Substitutions in a nanobody against a minor tail protein

The site on this minor tail protein offers a binder mostly strands, running from V35 to L41 and from I48 to H53, with T33 and N55 in nearby loops. Exposed backbone groups, polar side chains and the acidic D49 and E52 lie among a few aliphatic residues. The chemical problem is to cover the nonpolar surface while giving each buried polar group a partner in place of water. All structures and changes in binding described here are computed, and none is measured.

Target sequence: MASIDYVAKHIKDPDAVLDYPLGWKDWLVPGDTIVNATATLAGGTAAIDQVEHTNDVVTVWLSGGVVGQKCEITVHIVTDQGREDDRTILVTVKQR

Starting nanobody: DVQLVESGGGLVQPGGSLRLSCAASGDISRIKAMGWYRQAPGKQRELVATIIRSGITNYADSVKGRFTISRDNAKNTVYLQMNSLRPEDTAVYYCNAGVQIAPGTVEQYWGQGTLVTVSS

Co-folded model of the target and the binder:
């Protein structure tokens, strides 16, 4: 049985527009920083509104979705030293 | 495909003002958000301000109350009005866009940068 390792799991109300962080501090070598990010949402009807980053955190802003849906957001980063990595979070849409 | 072209950088004295512009061209209907980052000499790139398609804005704490991001949809241009400039605002300022490149996928795109120098 295959499983997906999520770095975090979250809950989102369908009416909320919320930011969800993914961190790479433990993965980055000293002096390296995030310089680009791509975010992919799979599952459900939520939408990615924005992708932002700091030196070691990517933040993805989400809107929409329907109660009961589960959304996987996979973020791909490129670093200043030319390294690349993927991390995935799970967002479950629930009424609040 | 989306291209971003910055303009408006230059030399200004402390306390002065400057307005940066970023014109977007190409598949502009795919742009979900635009914003500004900056990178000072010897420092890492940092987020300055963003505006998403709905008009919601966000600012770094270091620029709140001094900088204003705005958008002219007719010209597909985003502006950064920088007031009360300080020497620590000296940096190359990069335009950034979040572009939908496929269903459910948003990628960051970057301009070439424009230099802002705040010096007496």
């Amino acid at each position: 049985m295959a499983s997906i390792d999520y770095v975090a799991k979250h809950i989102k109300d369908p009416d909320a527009v919320l930011d969800y962080p993914l961190g790479w501090k433990d993965w980055l070598v000293p002096g390296d920083t995030i310089v680009n990010a791509t975010a992919t949402l799979a599952g459900g009807t939520a939408a990615i509104d924005q992708v932002e980053h700091t030196n070691d955190v990517v933040t993805v802003w989400l809107s929409g979705g329907v109660v009961g849906q589960k959304c996987e957001i996979t973020v791909h980063i490129v670093t200043d030293q030319g390294r690349e990595d993927d991390r995935t979070i799970l967002v479950t849409v629930k009424q609040r | 495909d989306v291209q971003l072209v910055e303009s408006g950088g230059g030399l200004v004295q402390p306390g002065g003002s400057l307005r940066l512009s970023c014109a977007a061209s190409g598949d502009i209907s795919r742009i979900k958000a635009m914003g500004w980052y900056r990178q000072a000499p010897g420092k890492q790139r940092e987020l300055v301000a963003t505006i998403i398609r709905s008009g919601i804005t966000n600012y770094a704490d270091s620029v709140k109350g001094r900088f204003t991001i705005s958008r002219d949809n007719a010209k597909n241009t985003v502006y950064l009005q920088m007031n009360s400039l300080r020497p620590e605002d000296t940096a190359v300022y990069y335009c950034n866009a979040g572009v939908q490149i496929a269903p459910g996928t948003v990628e960051q795109y970057w301009g070439q940068g424009t230099l802002v120098t705040v010096s007496s």

Both chains are numbered sequentially, with no antibody numbering scheme. Substitutions are always in the binder, and each variant is compared with the baseline, the best design up to that point. The starting nanobody, which is the first baseline, lays CDR3 residues 104 to 108 along target A37 to L41. Its CDR1 and CDR2 meet target D49, Q50 and E52, and its framework reaches target T33, N36, E52, H53 and N55.

Variant 1. With A33S+Q108F, predicted association with the target is strongly disfavored relative to the baseline. Binder A33, in CDR1, packs against target Q50. Binder Q108, in CDR3, pairs backbone to backbone with target A37, lies against target V51, and hydrogen bonds to target H53 and the backbones of A37 and V51. Phenylalanine has no side-chain donor or acceptor to replace that amide, which may explain the loss, although the serine could contribute. The variant has no reliable pose, so its new contacts are unknown.

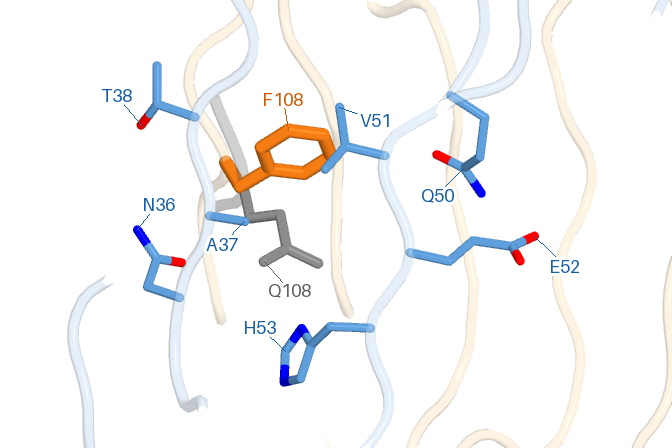
Q108F laid onto the baseline pose near target A37, V51 and H53, with the old side chain in gray, the new one in orange and target residues in blue. The close-ups each come from a single predicted structure, whose polar contacts are dashed; the text goes by what most predictions agree on, which may be fewer bonds.

Variant 2. The T50A+E107R variant looks like a much worse binder than the baseline in the prediction. Binder T50, in CDR2, touches and hydrogen bonds to target E52, while binder E107, in CDR3, rests on target T38. Alanine removes the hydroxyl that suits a carboxylate partner, and arginine places a longer, oppositely charged group beside the target strand. Either could be responsible, and the complex is too uncertain to distinguish them.

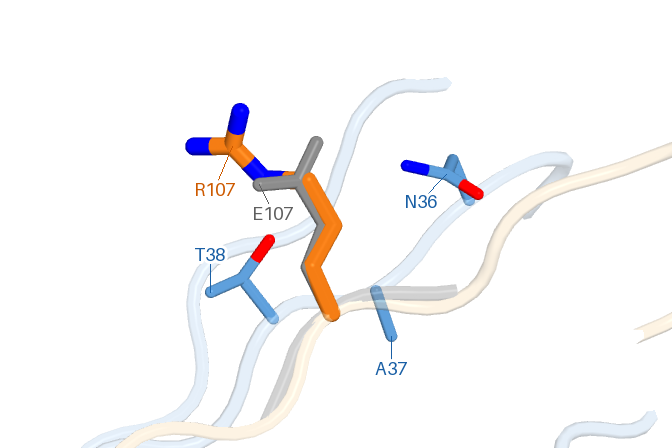
E107R superimposed on the baseline pose beside target N36, A37 and T38.

Variant 3. Computationally, the binder carrying N96V+Q108I binds very unfavorably compared with the baseline. Binder N96, at the base of CDR3, only grazes target V51, whereas Q108 holds several hydrogen bonds. Two aliphatic side chains might seem good company for a valine, but neither can satisfy the target backbone or H53. No dependable pose emerges, and the missing glutamine amide is again a plausible cause.

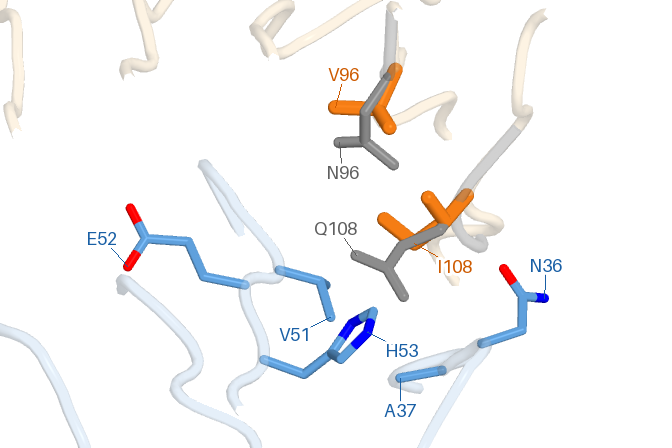
N96V+Q108I placed on the baseline pose near target A37, V51 and H53.

Variant 4. In terms of predicted binding, K32R+V106A is a large step backward from the baseline. Binder K32, in CDR1, lies against target D49. Binder V106, in CDR3, pairs with the backbone of target A39 and covers target I48 and V51. Arginine keeps the positive charge, so the more obvious loss is the pair of valine methyl groups over that hydrophobic patch. This remains an inference, since the variant cannot be placed with confidence.

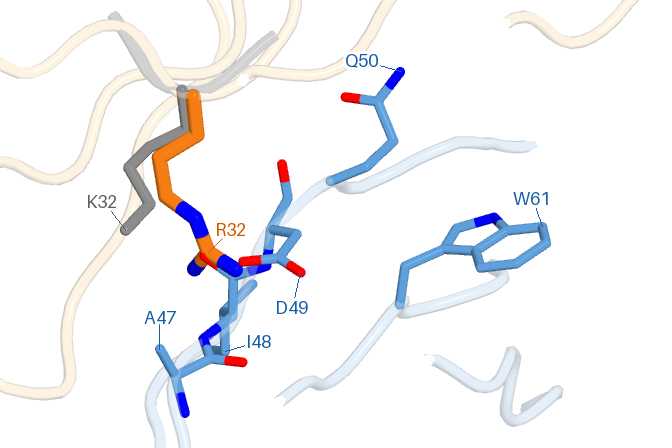
K32R overlaid on the baseline pose near target I48, D49 and Q50.

Variant 5. Predicted affinity after A33Y+T105Q+Q108V stands far below that of the baseline. Tyrosine adds a large ring where binder A33 meets target Q50. Glutamine replaces the CDR3 threonine that hydrogen bonds to target T40, moving the polar group farther from the backbone. Valine removes the amide at binder 108. The binding geometry is unresolved, and crowding and lost hydrogen bonds are both possible reasons.

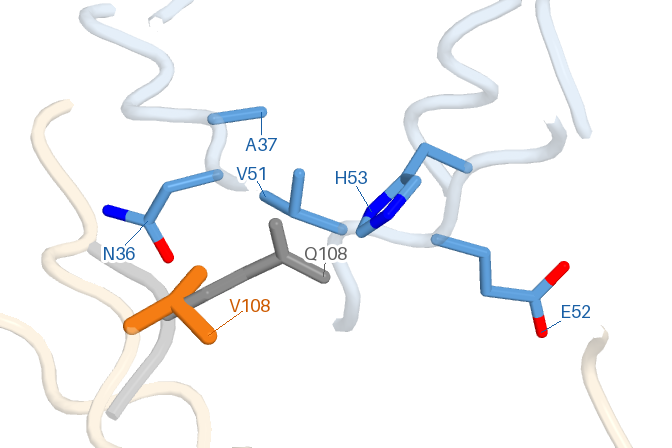
Q108V set onto the baseline pose near target A37, V51 and H53.

Variant 6. For the binder carrying K32N+A33D+V106I, modelled association is heavily disfavored relative to the baseline. CDR1 loses a positive charge beside target D49 and gains a negative one at the contact with target Q50, a poor prospect on an acidic stretch. Isoleucine adds only one carbon over target I48 and V51. With no trustworthy pose and two other substitutions present, the result does not show that this carbon is harmful.

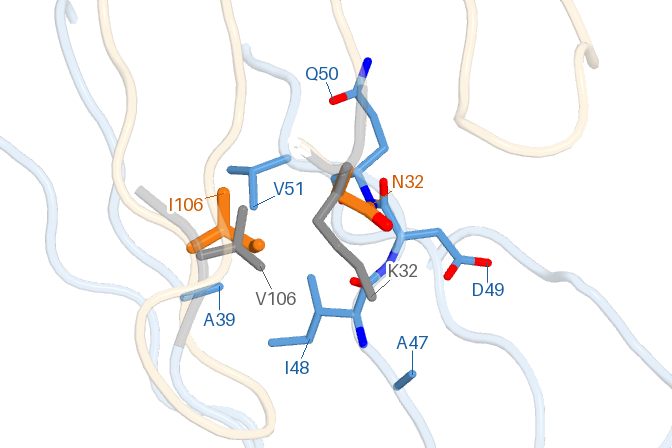
K32N+V106I laid onto the baseline pose near target A39, I48, D49 and V51.

Variant 7. The K32S+T50S+G98F variant is predicted to be a far poorer binder than the baseline. The serines shorten the side chains that meet target D49 and E52, although a hydroxyl survives at binder 50. Binder G98, in CDR3, makes only glancing contact with target Q50, and phenylalanine may need more room than is available there. The model settles on no convincing arrangement, leaving the three effects inseparable.

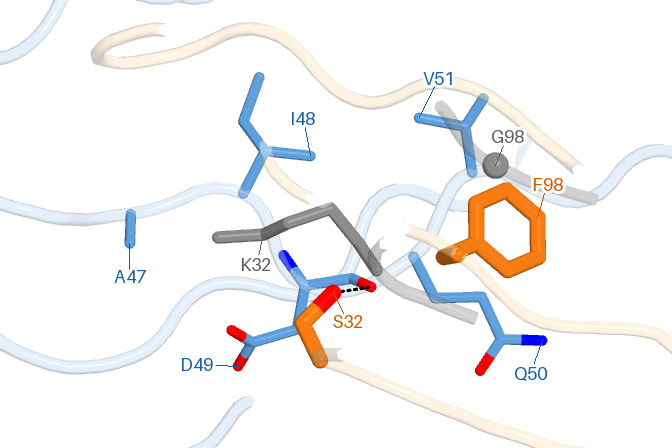
K32S+G98F near target I48, D49, Q50 and V51.

Variant 8. In the computation, K32R+T50V+G104I binds much less favorably than the baseline. Arginine retains the charge near target D49, while valine keeps the shape of binder T50 but cannot hydrogen bond to target E52. Binder G104, in CDR3, forms a backbone hydrogen bond with target L41, and a branched residue could restrict the conformation that allows it. The pose is too doubtful to confirm either explanation.

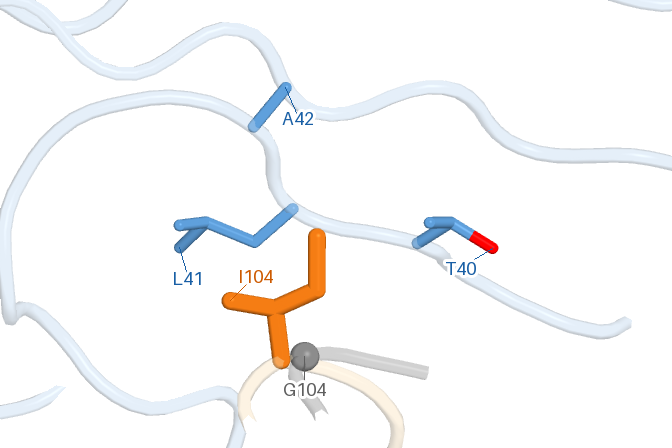
G104I beside target T40, L41 and A42.

Variant 9. For predicted binding, K32F+V106F+E107N is a major setback from the baseline. One ring replaces the lysine beside target D49, and another replaces the compact valine on target I48 and V51. Asparagine shortens and neutralizes the side chain on target T38. No credible pose results. Phenylalanine at binder 106 is suitably nonpolar, but its bulk could force the paired backbones apart.

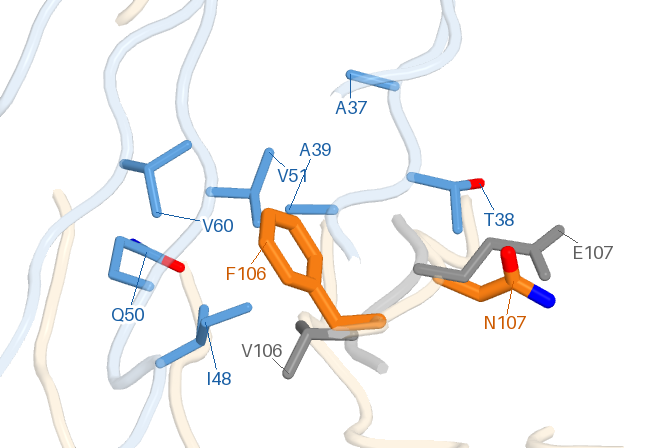
V106F+E107N superimposed on the baseline pose near target T38, A39, I48 and V51.

Variant 10. Expected affinity after N58I+G104P+V106Q falls well below that of the baseline. Binder N58, in CDR2, only brushes target E52 and W61, so the CDR3 substitutions are the likelier causes. Proline lacks a backbone NH and constrains the chain where G104 bonds to target L41, and glutamine brings a polar amide to target I48 and V51. The placement of this variant is unreliable.

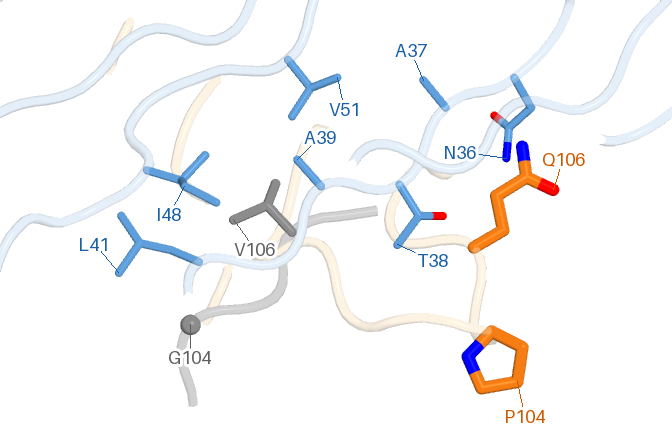
G104P+V106Q placed on the baseline pose near target A39, L41, I48 and V51.

Variant 11. With N58T+V106K, predicted association is sharply disfavored relative to the baseline. Threonine alters a marginal contact with target E52 and W61, while lysine puts a charge where valine covers target I48 and V51. Removing water from a charged group against aliphatic side chains is costly. That is a reasonable reading, but there is no firm pose to check it against.

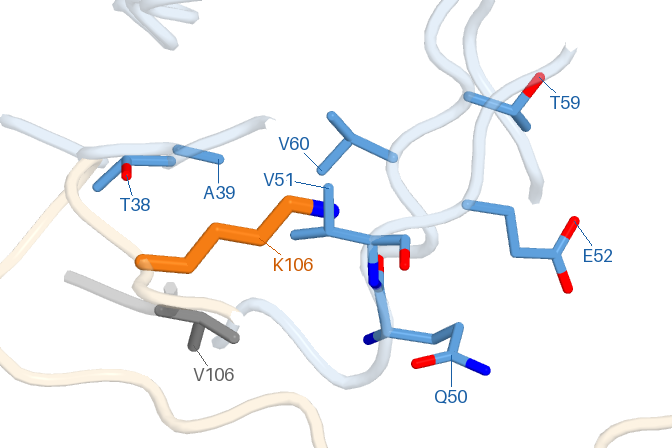
V106K overlaid on the baseline pose near target A39, Q50 and V51.

Variant 12. The S54K+G98N+E107Q variant looks like a better binder than the baseline in the prediction. Where binder G98 only skims target Q50, N98 packs against target V51 and hydrogen bonds to its backbone, apparently filling spare room with a group that suits a strand edge. Binder Q107 rests on target T38 as the glutamate does, and CDR2 position 54 has no persistent target contact as either serine or lysine. Binder W110, in the framework, also gains a hydrogen bond to the backbone of target V35. N98 offers the clearest structural explanation, but it is not tested alone, and the more positive net charge could also help. All three substitutions enter the new baseline.

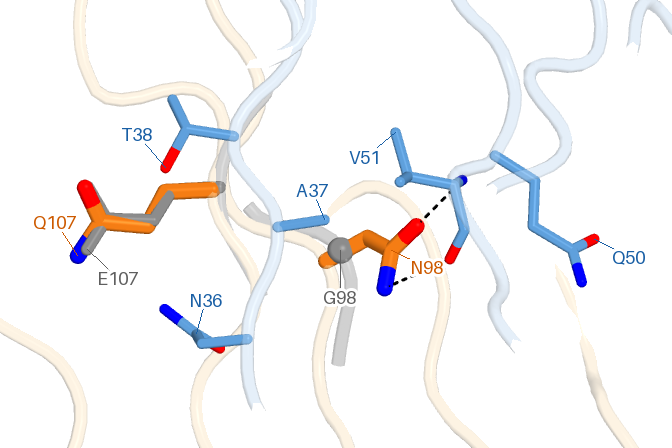
G98N+E107Q near target T38, Q50 and V51.

Variant 13. Computationally, the binder carrying N98L+Q108L fares far worse than the new baseline. Both amides pack against target V51 and hydrogen bond to its backbone, and Q108 also bonds to target A37 and H53. Leucine offers similar bulk with no polar group. The variant finds no well-defined pose, consistent with this part of the site needing hydrogen bond partners as well as cover.

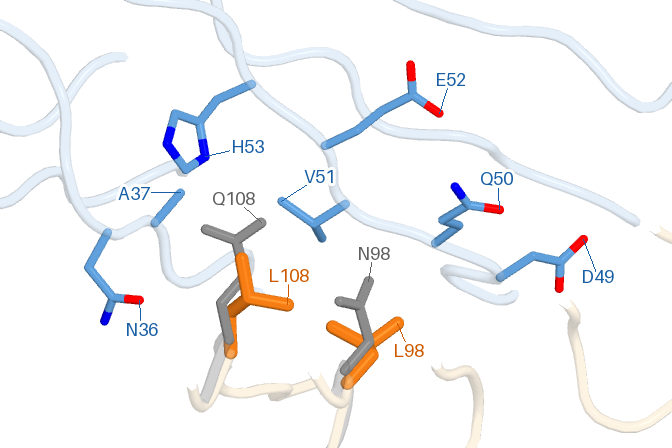
N98L+Q108L laid onto the baseline pose near target A37, V51 and H53.

Variant 14. In terms of modelled binding, T50L+G104F+T105N is a long step backward from the baseline. In this baseline, binder T50 touches and hydrogen bonds to target Q50, having shifted from E52, and leucine could bond to neither. Phenylalanine adds bulk at the backbone contact with target L41, and asparagine changes the geometry of the group facing target T40. The predicted complex is too uncertain to apportion the loss.

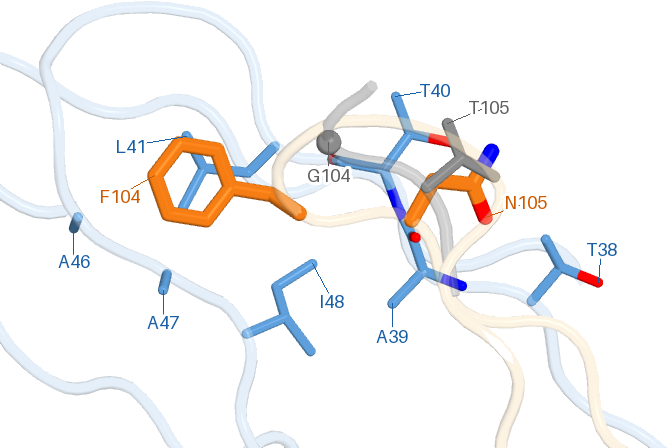
G104F+T105N set onto the baseline pose near target A39, T40 and L41.

Variant 15. Predicted affinity after I52T+Q107D stands above that of the baseline. Binder position 52, in CDR2, now makes only light contact with target Q50, as either isoleucine or threonine. Binder Q107 simply rests on target T38, whereas D107 keeps that contact and hydrogen bonds to both target N36 and T38. A short carboxylate seems well placed to accept bonds from their amide and hydroxyl groups. The gain comes despite binder Q108 losing its backbone pairing with target A37, and a contribution from T52 cannot be excluded. Both substitutions are carried forward.

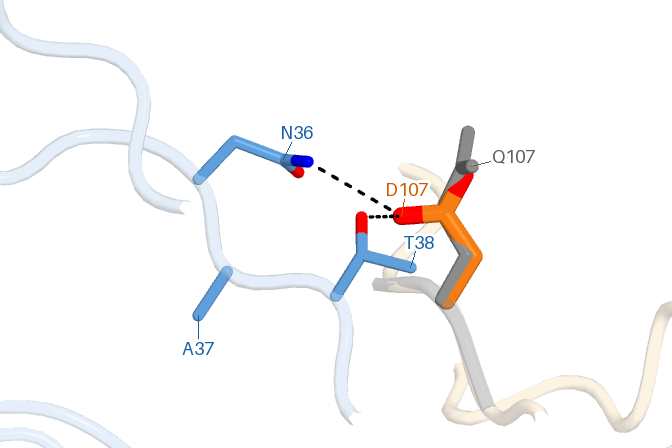
Q107D beside target N36, A37 and T38.

Variant 16. For the binder carrying N58G+T105P, computed association is strongly disfavored relative to the baseline. Binder N58 has no lasting target contact here, although glycine could loosen CDR2. Proline removes the hydroxyl suited to target T40 and constrains the backbone between binder G104 and V106, which pair with target L41 and A39. Disruption of that strand is plausible, but no secure pose is available to show it.

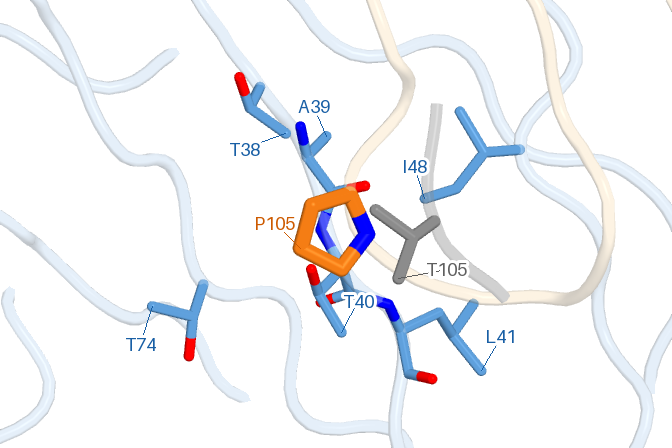
T105P superimposed on the baseline pose near target A39, T40 and L41.

The best design overall is variant 15, which differs from the start by I52T+S54K+G98N+E107D. It has a confidently modelled interface and is predicted to bind far better than the starting nanobody.

Final sequence: DVQLVESGGGLVQPGGSLRLSCAASGDISRIKAMGWYRQAPGKQRELVATITRKGITNYADSVKGRFTISRDNAKNTVYLQMNSLRPEDTAVYYCNANVQIAPGTVDQYWGQGTLVTVSS

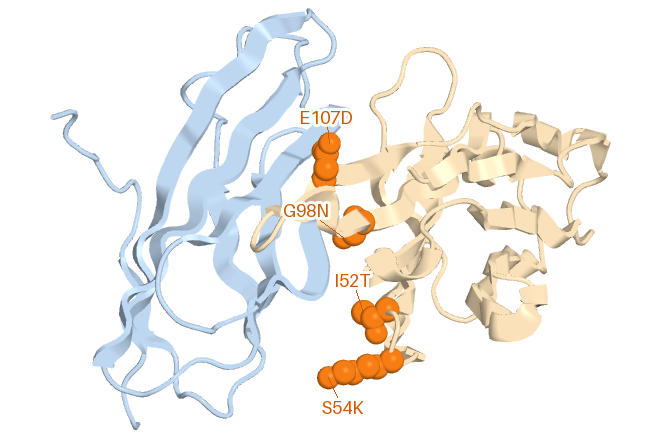
The whole final complex, with the target in pale blue, the binder in pale orange and the side chains that differ from the start as orange spheres.

The predictions favor a CDR3 that runs along the target strand, with binder G104 and V106 bonding to the backbones of target L41 and A39. They favor a threonine at 105 for target T40 and a compact hydrophobic side chain at 106 for target I48 and V51. The other CDR3 contacts are polar: asparagine at 98 for the backbone of target V51, aspartate at 107 for target N36 and T38, and glutamine at 108 for target H53 and the backbone of A37.

Around this core, the favored design keeps binder K32 bonded to the backbone of target I48, with a small A33 and the hydroxyl-bearing T50 at target Q50. The framework also carries part of the interface, although no variant tests it: binder Y37 and W110 lie against target H53, W110 bonds to target N36, Q44 bonds to target N55, and L47 rests on target E52.

The predictions argue against nonpolar replacements at binder 50, 98 and 108, bulk at 104, proline at 104 or 105, and any marked change of size or polarity at 106. Every variant combines substitutions, so these preferences are inferred from groups of changes. Taken together, they favor preserving the strand pairing and adding short polar side chains that reach the target's available donors and acceptors.